The target is single-stranded DNA-binding protein from Actinomycetes.

Target sequence: MFETQVTVVGYVLTDPVVRETQNGHRVVNFRVVAASRRLDRDTGEWVDGDRFYATVNCWKRLADGVASALGKGDPVVATGRLRTRDYESGGQWRTVVELEANAIGLDLARGAPPEVPGMSRPRPGSERGLVSVPGG

Starting minibinder: GEEEELEEEMEEAQELLERLFALMKRMAKEDPDEFIERLARVLGKKGPVDVEKLRAMFKEAEKSDPAMFLFAFSIHYELENPGTKELLSQ

Here is the predicted structure of the unmutated complex.
């Protein structure tokens, strides 16, 4: 038996959604996206590489934390077990990559998501202090 | 069911990001000034935009990791602007 433990450094692509499983357990799901870079051998420049996507599943206290603290665009570090899951949609079988998360944190090296300069909006539940906290 | 519908919504968000990121990379490379002006015009529909600071943000990103900055901005832009369809129609 082999478990695939991974760490994904990326962004919350979809707002976390709270669901109840068939067994009555609460789960929180969101899609994470991570971008890689590669060296272009022809030019010697770093260019964007492949993107990695996974559905992140959060349970118990992690689910509570994610539901209250994370939103689309947030930079995250998520660690957990990686697996694939098949499901049927429109008469076809599809495969989704899932991360059963055991820990998720904000990626403080990224800071807050890029904001449009000059534009302001209310930020309920989110504090400016997270933008200014240095890593490490 | 509900699980299937959620997965489809997440797949749609993924496809939208791929299209938006590809478009923004192309526009930023081919005509950076026009890209900034168009982006500011689309964003300005939601409120005031400091165009010079927006330009400075993108210029600063060129010094470090322009692809990663544009990627993160593509995610944030999609969240904040119903004008994404207008930008994608180019």
């Amino acid at each position: 038996m082999f478990e695939t433990q991974v760490t994904v450094v990326g962004y919350v692509l979809t707002d976390p959604v709270v669901r109840e499983t068939q067994n009555g357990h609460r789960v929180v799901n969101f899609r994470v996206v991570a971008a890689s870079r590669r060296l272009d051998r022809d030019t010697g420049e770093w260019v964007d590489g492949d993107r990695f996507y996974a559905t992140v599943n959060c349970w118990k206290r992690l689910a509570d934390g994610v539901a209250s603290a994370l939103g689309k665009g947030d930079p995250v570090v998520a660690t957990g077990r990686l697996r694939t899951r098949d499901y049927e949609s429109g008469g076809q079988w599809r495969t989704v990559v899932e991360l059963e998360a055991n820990a998720i944190g904000l990626d403080l090296a990224r800071g807050a998501p890029p904001e449009v300069p000059g534009m302001s909006r209310p930020r309920p539940g989110s504090e400016r202090g997270l933008v200014s906290v240095p890593g490490g | 069911g509900e699980e299937e519908e959620l997965e489809e919504e997440m797949e749609e968000a993924q496809e939208l990001l791929e299209r938006l990121f590809a478009l923004m990379k192309r526009m930023a490379k081919e005509d950076p000034d026009e890209f900034i002006e168009r982006l500011a015009r689309v964003l300005g529909k939601k409120g005031p935009v400091d165009v010079e600071k927006l330009r400075a943000m993108f210029k600063e990103a060129e010094k470090s990791d322009p692809a990663m900055f544009l990627f993160a901005f593509s995610i944030h832009y999609e969240l904040e602007n119903p004008g994404t369809k207008e930008l994608l129609s180019q």

Nothing here is measured in a lab: the structures are predicted, and every effect is judged from the computed interface.

## Variant 1: p.Asp50Pro

Predicted affinity following p.Asp50Pro turns out far lower than for the starting design. Binder Asp50 sits in a loop and makes a backbone-to-backbone hydrogen bond with target Pro117. Proline still rests against Pro117, but the bond disappears, the binder shifts, and its Leu43 and Lys53 lose target Val116 and Pro117. Proline has no amide hydrogen and restricts the backbone, either of which could upset this loop.

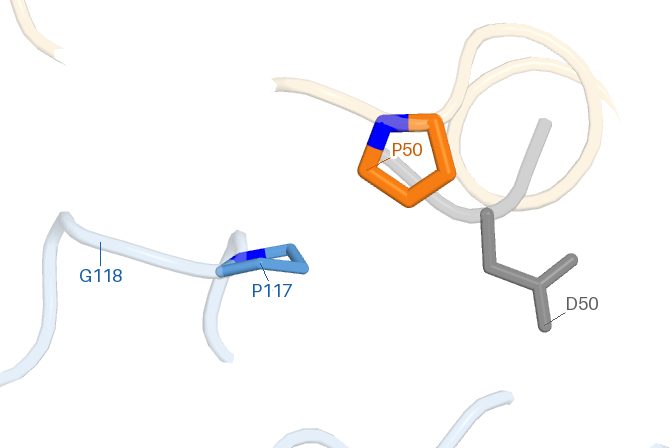
The p.Asp50Pro site by target Pro117 and Gly118, with the old side chain gray, the new one orange and target residues blue. Only one of the repeated predictions is pictured each time, with dashes for its possible hydrogen bonds; the description keeps to bonds found in a majority of the models.

## Variant 2: p.Glu7Gln

Following p.Glu7Gln, modelled binding is enhanced, and this becomes the current lead. In binder helix 1, Glu7 forms a salt bridge with target Arg31 and lies against Tyr87 and Val96. Gln7 keeps Val96 and hydrogen-bonds to target Thr55 instead, so a neutral amide may suit this strand surface better than a charge.

The binder also resettles. Its Lys25 and Asp65 lose their salt bridges, while its Met57, Pro66 and Phe69 pick up target Pro114, Asp48 and Val33, respectively. Some of the gain may come from that rearrangement.

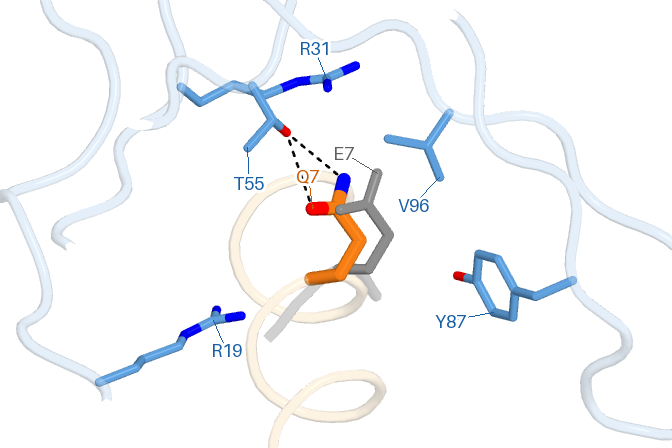
The p.Glu7Gln site with target Arg31, Thr55, Tyr87 and Val96.

## Variant 3: p.Phe21Tyr/p.Phe73Val

Against the current lead, p.Phe21Tyr/p.Phe73Val is predicted to lose heavily on binding. In helix 1, Tyr21 keeps the contact with target Arg51 and adds a hydrogen bond to Asp48. In helix 4, Phe73 nestles among target Tyr11, Leu13, Val33, Gly73 and Pro113, whereas Val73 reaches only Met119 in a shifted complex. Emptying that largely nonpolar patch is the likelier cause, though neither mutation is tested alone.

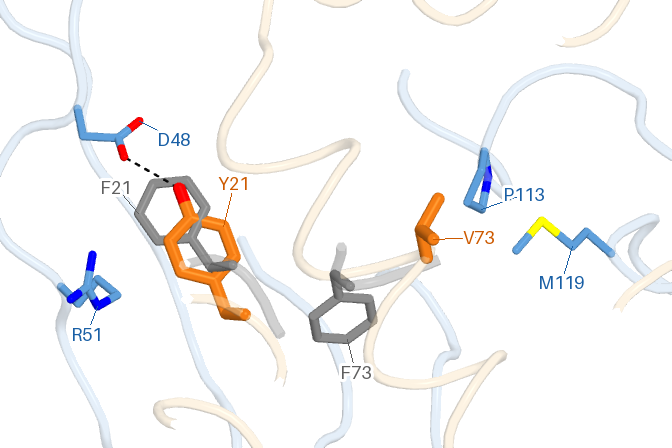
The p.Phe21Tyr/p.Phe73Val sites with target Asp48, Arg51, Pro113 and Met119, the old binder overlaid on the new pose.

## Variant 4: p.Glu78Tyr

Versus the current lead, p.Glu78Tyr is expected to bind far worse. In the lead's helix 4, Glu78 lies along target loop residues Val116 and Met119. Tyr78 merely grazes target Leu13, and the binder moves, pulling its Met10 off target Thr14 and its Phe69 off Val33. The bulky ring apparently cannot take glutamate's place against the loop.

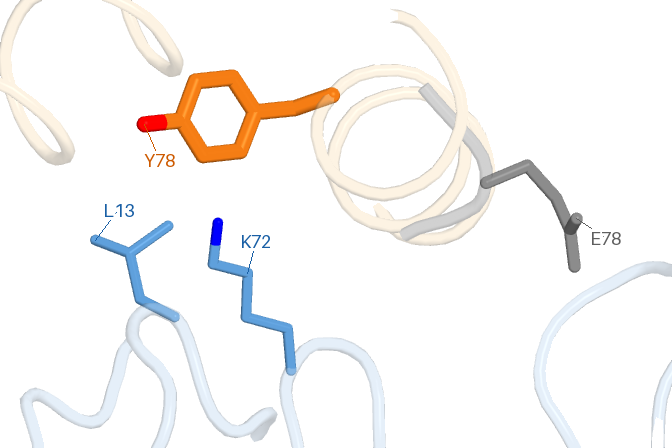
The p.Glu78Tyr site with target Leu13 and Lys72, the old binder overlaid on the new pose.

## Variant 5: p.Lys46Met/p.Ile75Leu

Computed affinity following p.Lys46Met/p.Ile75Leu turns out far lower. In the lead, Lys46 of helix 2 leans on target Met119, and Ile75 of helix 4 just brushes target Val116. Both swaps roughly preserve size, yet the variant cannot be placed reliably on the target. The old contacts do not explain so large a drop.

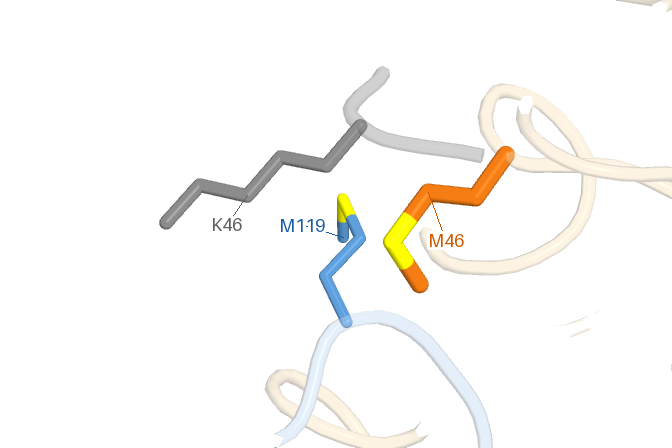
The p.Lys46Met site with target Met119, the variant superimposed on the earlier pose.

## Variant 6: p.Lys46Phe/p.Ser74Leu

Following p.Lys46Phe/p.Ser74Leu, predicted binding is sharply reduced. Binder Lys46, next to target Met119, again loses its charge. Ser74 in helix 4 sits against target Pro114 and hydrogen-bonds to its backbone. Leucine has no hydroxyl and needs more room, which could disrupt that fit. With no dependable complex to inspect, however, either mutation could be responsible.

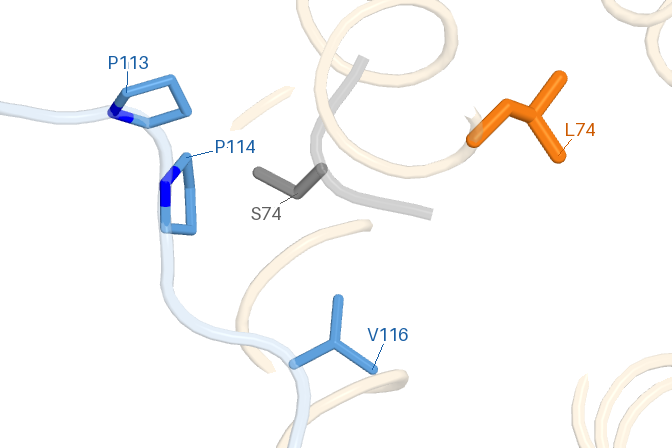
The p.Ser74Leu site with target Pro113, Pro114 and Val116, the variant superimposed on the earlier pose.

## Variant 7: p.Glu18Trp/p.Phe69Leu

Against the current lead, p.Glu18Trp/p.Phe69Leu loses by a wide margin on modelled binding. Glu18 in helix 1 makes a salt bridge to target Arg51 and a hydrogen bond to Tyr53, while Phe69 in helix 4 covers target Val33 and the same arginine. The variant's placement is too uncertain to read new contacts. Plausibly, Arg51 misses both its charge partner and its neighbouring phenyl ring.

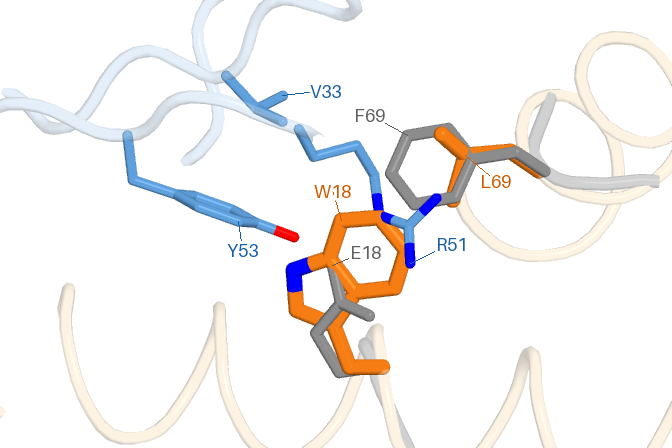
The p.Glu18Trp/p.Phe69Leu sites with target Val33, Arg51 and Tyr53, the variant superimposed on the earlier pose.

## Variant 8: p.Gln14Tyr/p.Met57Val

Versus the current lead, p.Gln14Tyr/p.Met57Val is predicted to bind much worse, and no trustworthy arrangement emerges. Gln14 in helix 1 hydrogen-bonds to target Arg31 and touches Tyr53. Met57 in helix 3 spans target Pro114 and Pro117. Tyrosine may be too large for the first job and valine too short for the second, but their effects cannot be separated.

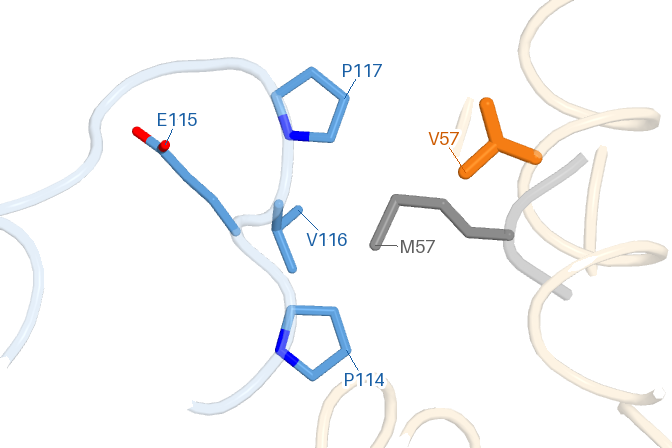
The p.Met57Val site with target Pro114 through Pro117, the variant superimposed on the earlier pose.

## Variant 9: p.Leu6Asp/p.Asp50Gly

Expected affinity following p.Leu6Asp/p.Asp50Gly turns out far lower. In the lead, Leu6 of helix 1 meets target Val17, and loop residue Asp50 only skims target Pro117. Neither replacement holds a stable contact. As the binder shifts, its Gln7 loses target Thr55, and its Met10 loses Thr14 and Arg31. A charge facing valine may loosen helix 1, although glycine's flexibility could also contribute.

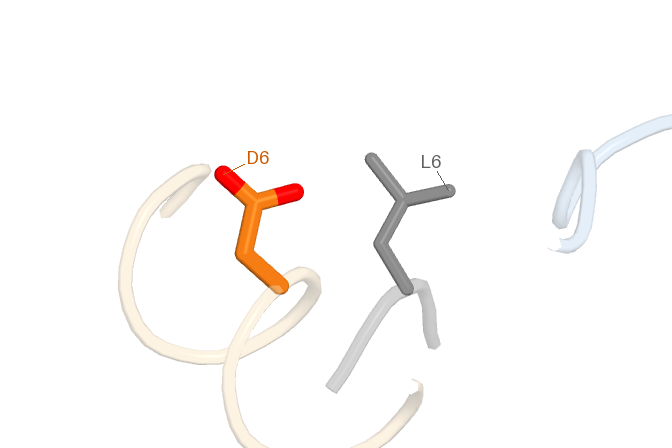
The p.Leu6Asp site, the old binder overlaid on the new pose, with no target residue near enough to draw.

## Variant 10: p.Met10Phe

Following p.Met10Phe, computed binding is reduced. Met10 in helix 1 lies over target Thr14, Phe30 and Arg31, and Phe10 keeps these while adding Asn29 and Thr55. But the binder repositions, taking its Pro66 off target Asp48 and its Phe69 off Val33 and Arg51. The rigid ring seems to buy local packing at the expense of helix 4.

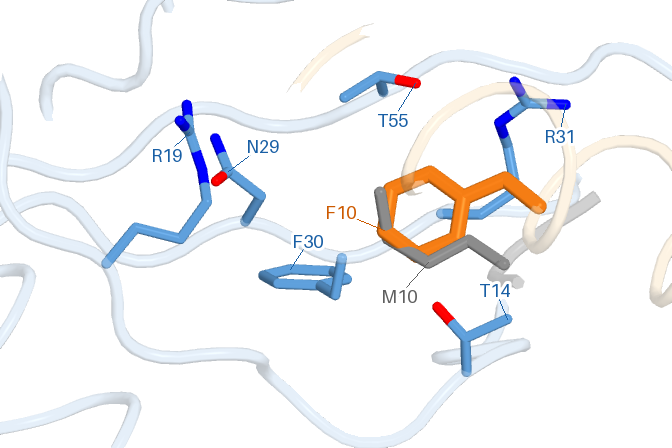
The p.Met10Phe site with target Thr14, Asn29, Phe30, Arg31 and Thr55.

## Variant 11: p.Gly47Ala/p.Lys53Arg

Against the current lead, p.Gly47Ala/p.Lys53Arg is expected to lose badly on binding. Binder loop residue Gly47 has a glancing contact with target Met119, and Lys53 in helix 3 rests on target Pro117. The variant has no well-defined binding mode. The loop may need glycine's backbone freedom, or arginine may fit poorly against the proline; the contacts cannot decide.

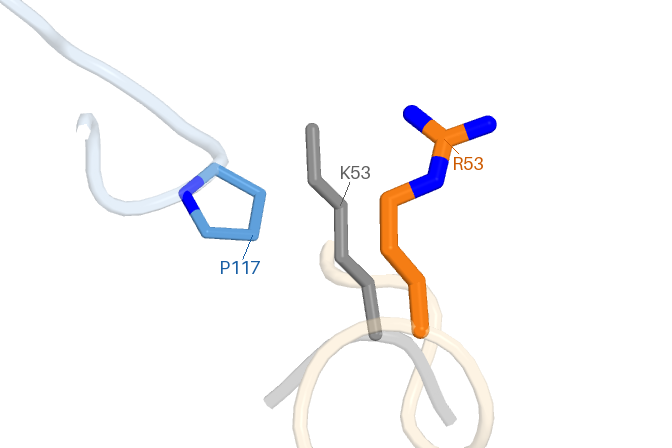
The p.Lys53Arg site with target Pro117, the variant superimposed on the earlier pose.

## Variant 12: p.Glu78Pro

Versus the current lead, p.Glu78Pro is modelled to bind worse. Pro78 gives up target Val116 and Met119 and hardly reaches Lys72. The binder shifts, and its Pro66 and Phe69 leave target Asp48, Val33 and Arg51. Proline may distort helix 4, but tyrosine also fails here, so lost packing against the target loop is the likely common cause.

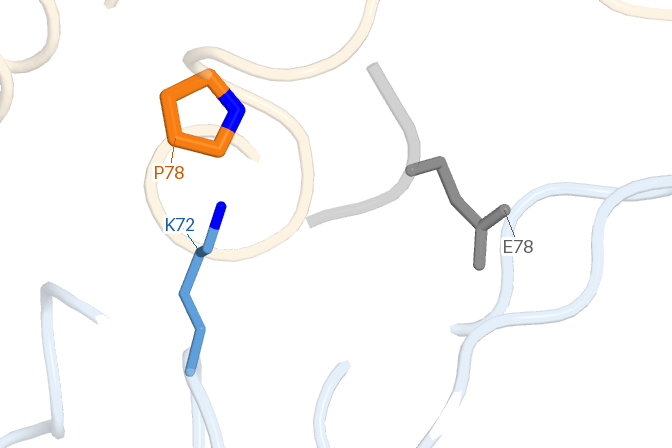
The p.Glu78Pro site with target Lys72, the old binder overlaid on the new pose.

## Variant 13: p.Lys53Ile

Predicted affinity following p.Lys53Ile turns out far lower, with no reliable docked structure. Binder Lys53 lies against target Pro117 in the lead, and a more hydrophobic residue evidently does not guarantee a better fit there. Lysine's slim, flexible chain may be what matters, which would also fit the result for the arginine-containing pair.

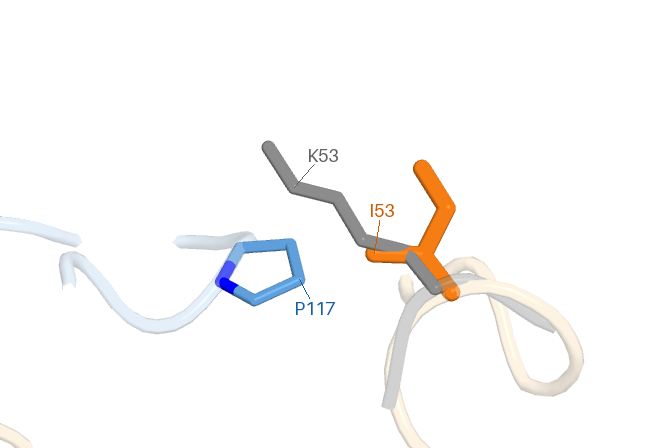
The p.Lys53Ile site with target Pro117, the variant superimposed on the earlier pose.

## Variant 14: p.Pro66Tyr

Following p.Pro66Tyr, modelled binding is essentially unaltered, and the mutation is not kept. Near the start of helix 4, Pro66 touches target Asp48, whereas Tyr66 lies on target Ala35 and Arg37. The other contacts hold, so this looks like an even trade at a position with room to spare.

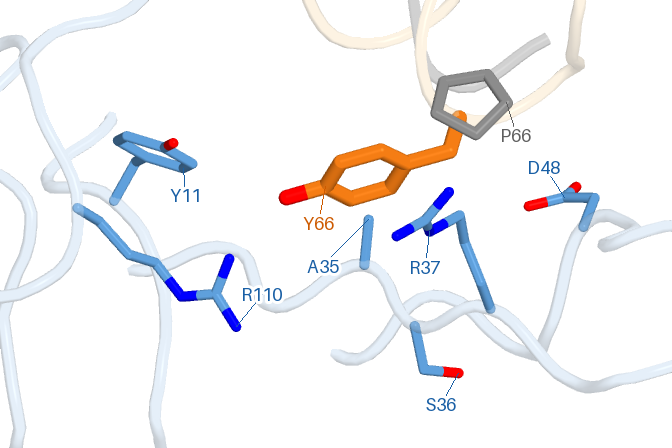
The p.Pro66Tyr site with target Ala35, Ser36, Arg37 and Asp48.

## Variant 15: p.Glu80Gly

Against the current lead, p.Glu80Gly loses on predicted binding. Glu80, in the loop after helix 4, makes only faint contact with target Lys72 and Arg121. Gly80 has no lasting contact, and binder Glu78 slips off target Val116. The acid may supply a loose attraction to those basic residues, or glycine may let the helix end fray.

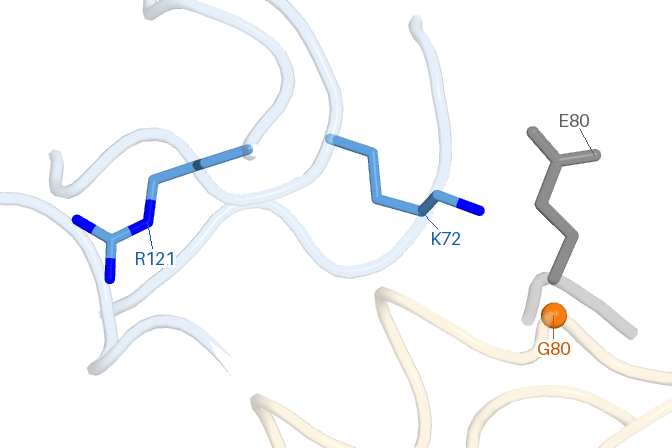
The p.Glu80Gly site with target Lys72 and Arg121.

## Variant 16: p.Glu8Asp/p.Tyr77Arg

Versus the current lead, p.Glu8Asp/p.Tyr77Arg is predicted to bind better, and both mutations are kept. In helix 1, Glu8 hydrogen-bonds to target Ser89. The shorter Asp8 retains that bond, adds one to target Tyr87 and forms a salt bridge with Arg94.

In helix 4, Tyr77 lies against target Lys72, Gly73 and Arg121. Arg77 stays on Lys72 and hydrogen-bonds to the backbone of target Pro113 and Pro114, whose carbonyls are natural partners for a guanidinium group. Binder Lys46 loses target Met119, so that contact appears dispensable. The new polar bonds probably explain the gain, but neither mutation can be credited alone.

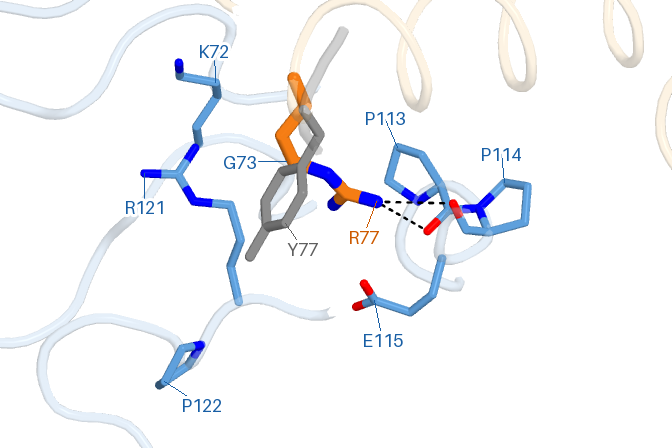
The p.Tyr77Arg site with target Lys72, Gly73, Pro113, Pro114 and Arg121.

## The resulting design

The best design overall is p.Glu7Gln/p.Glu8Asp/p.Tyr77Arg. Its interface is confidently modelled, and it is predicted to bind far better than the start.

Final sequence: GEEEELQDEMEEAQELLERLFALMKRMAKEDPDEFIERLARVLGKKGPVDVEKLRAMFKEAEKSDPAMFLFAFSIHRELENPGTKELLSQ

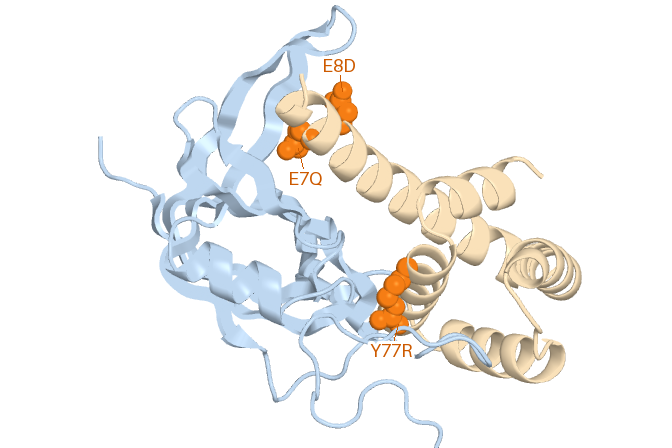
The whole final complex, with the target pale blue, the binder pale orange and the side chains that differ from the start as orange spheres.

## What this target wants

Along the target's strands, the predictions favor a helix that mixes nonpolar packing with well-placed polar groups. On the binder, that means hydrophobic Leu6, flexible Met10 and a neutral amide at position 7 facing target Thr55. Binder Asp8, Gln14 and Glu18 pair with target Arg94, Arg31 and Arg51, respectively, though their support, like Leu6's, comes from paired mutations.

In helix 4, paired mutations likewise point to aromatic rings at 69 and 73 over the patch around target Val33, with small Ser74 and long Arg77 donating hydrogen bonds to the backbone of the target's proline-rich loop. That loop also appears to prefer long, flexible neighbours: binder Lys53, Met57 and Glu78. Binder position 66 accepts proline or tyrosine.

The predictions argue against proline at binder positions 50 and 78, isoleucine at 53, glycine at 80, and the aromatic replacements tried at 10 and 78. They also disfavor extra local contact that pulls the other binding helix out of place.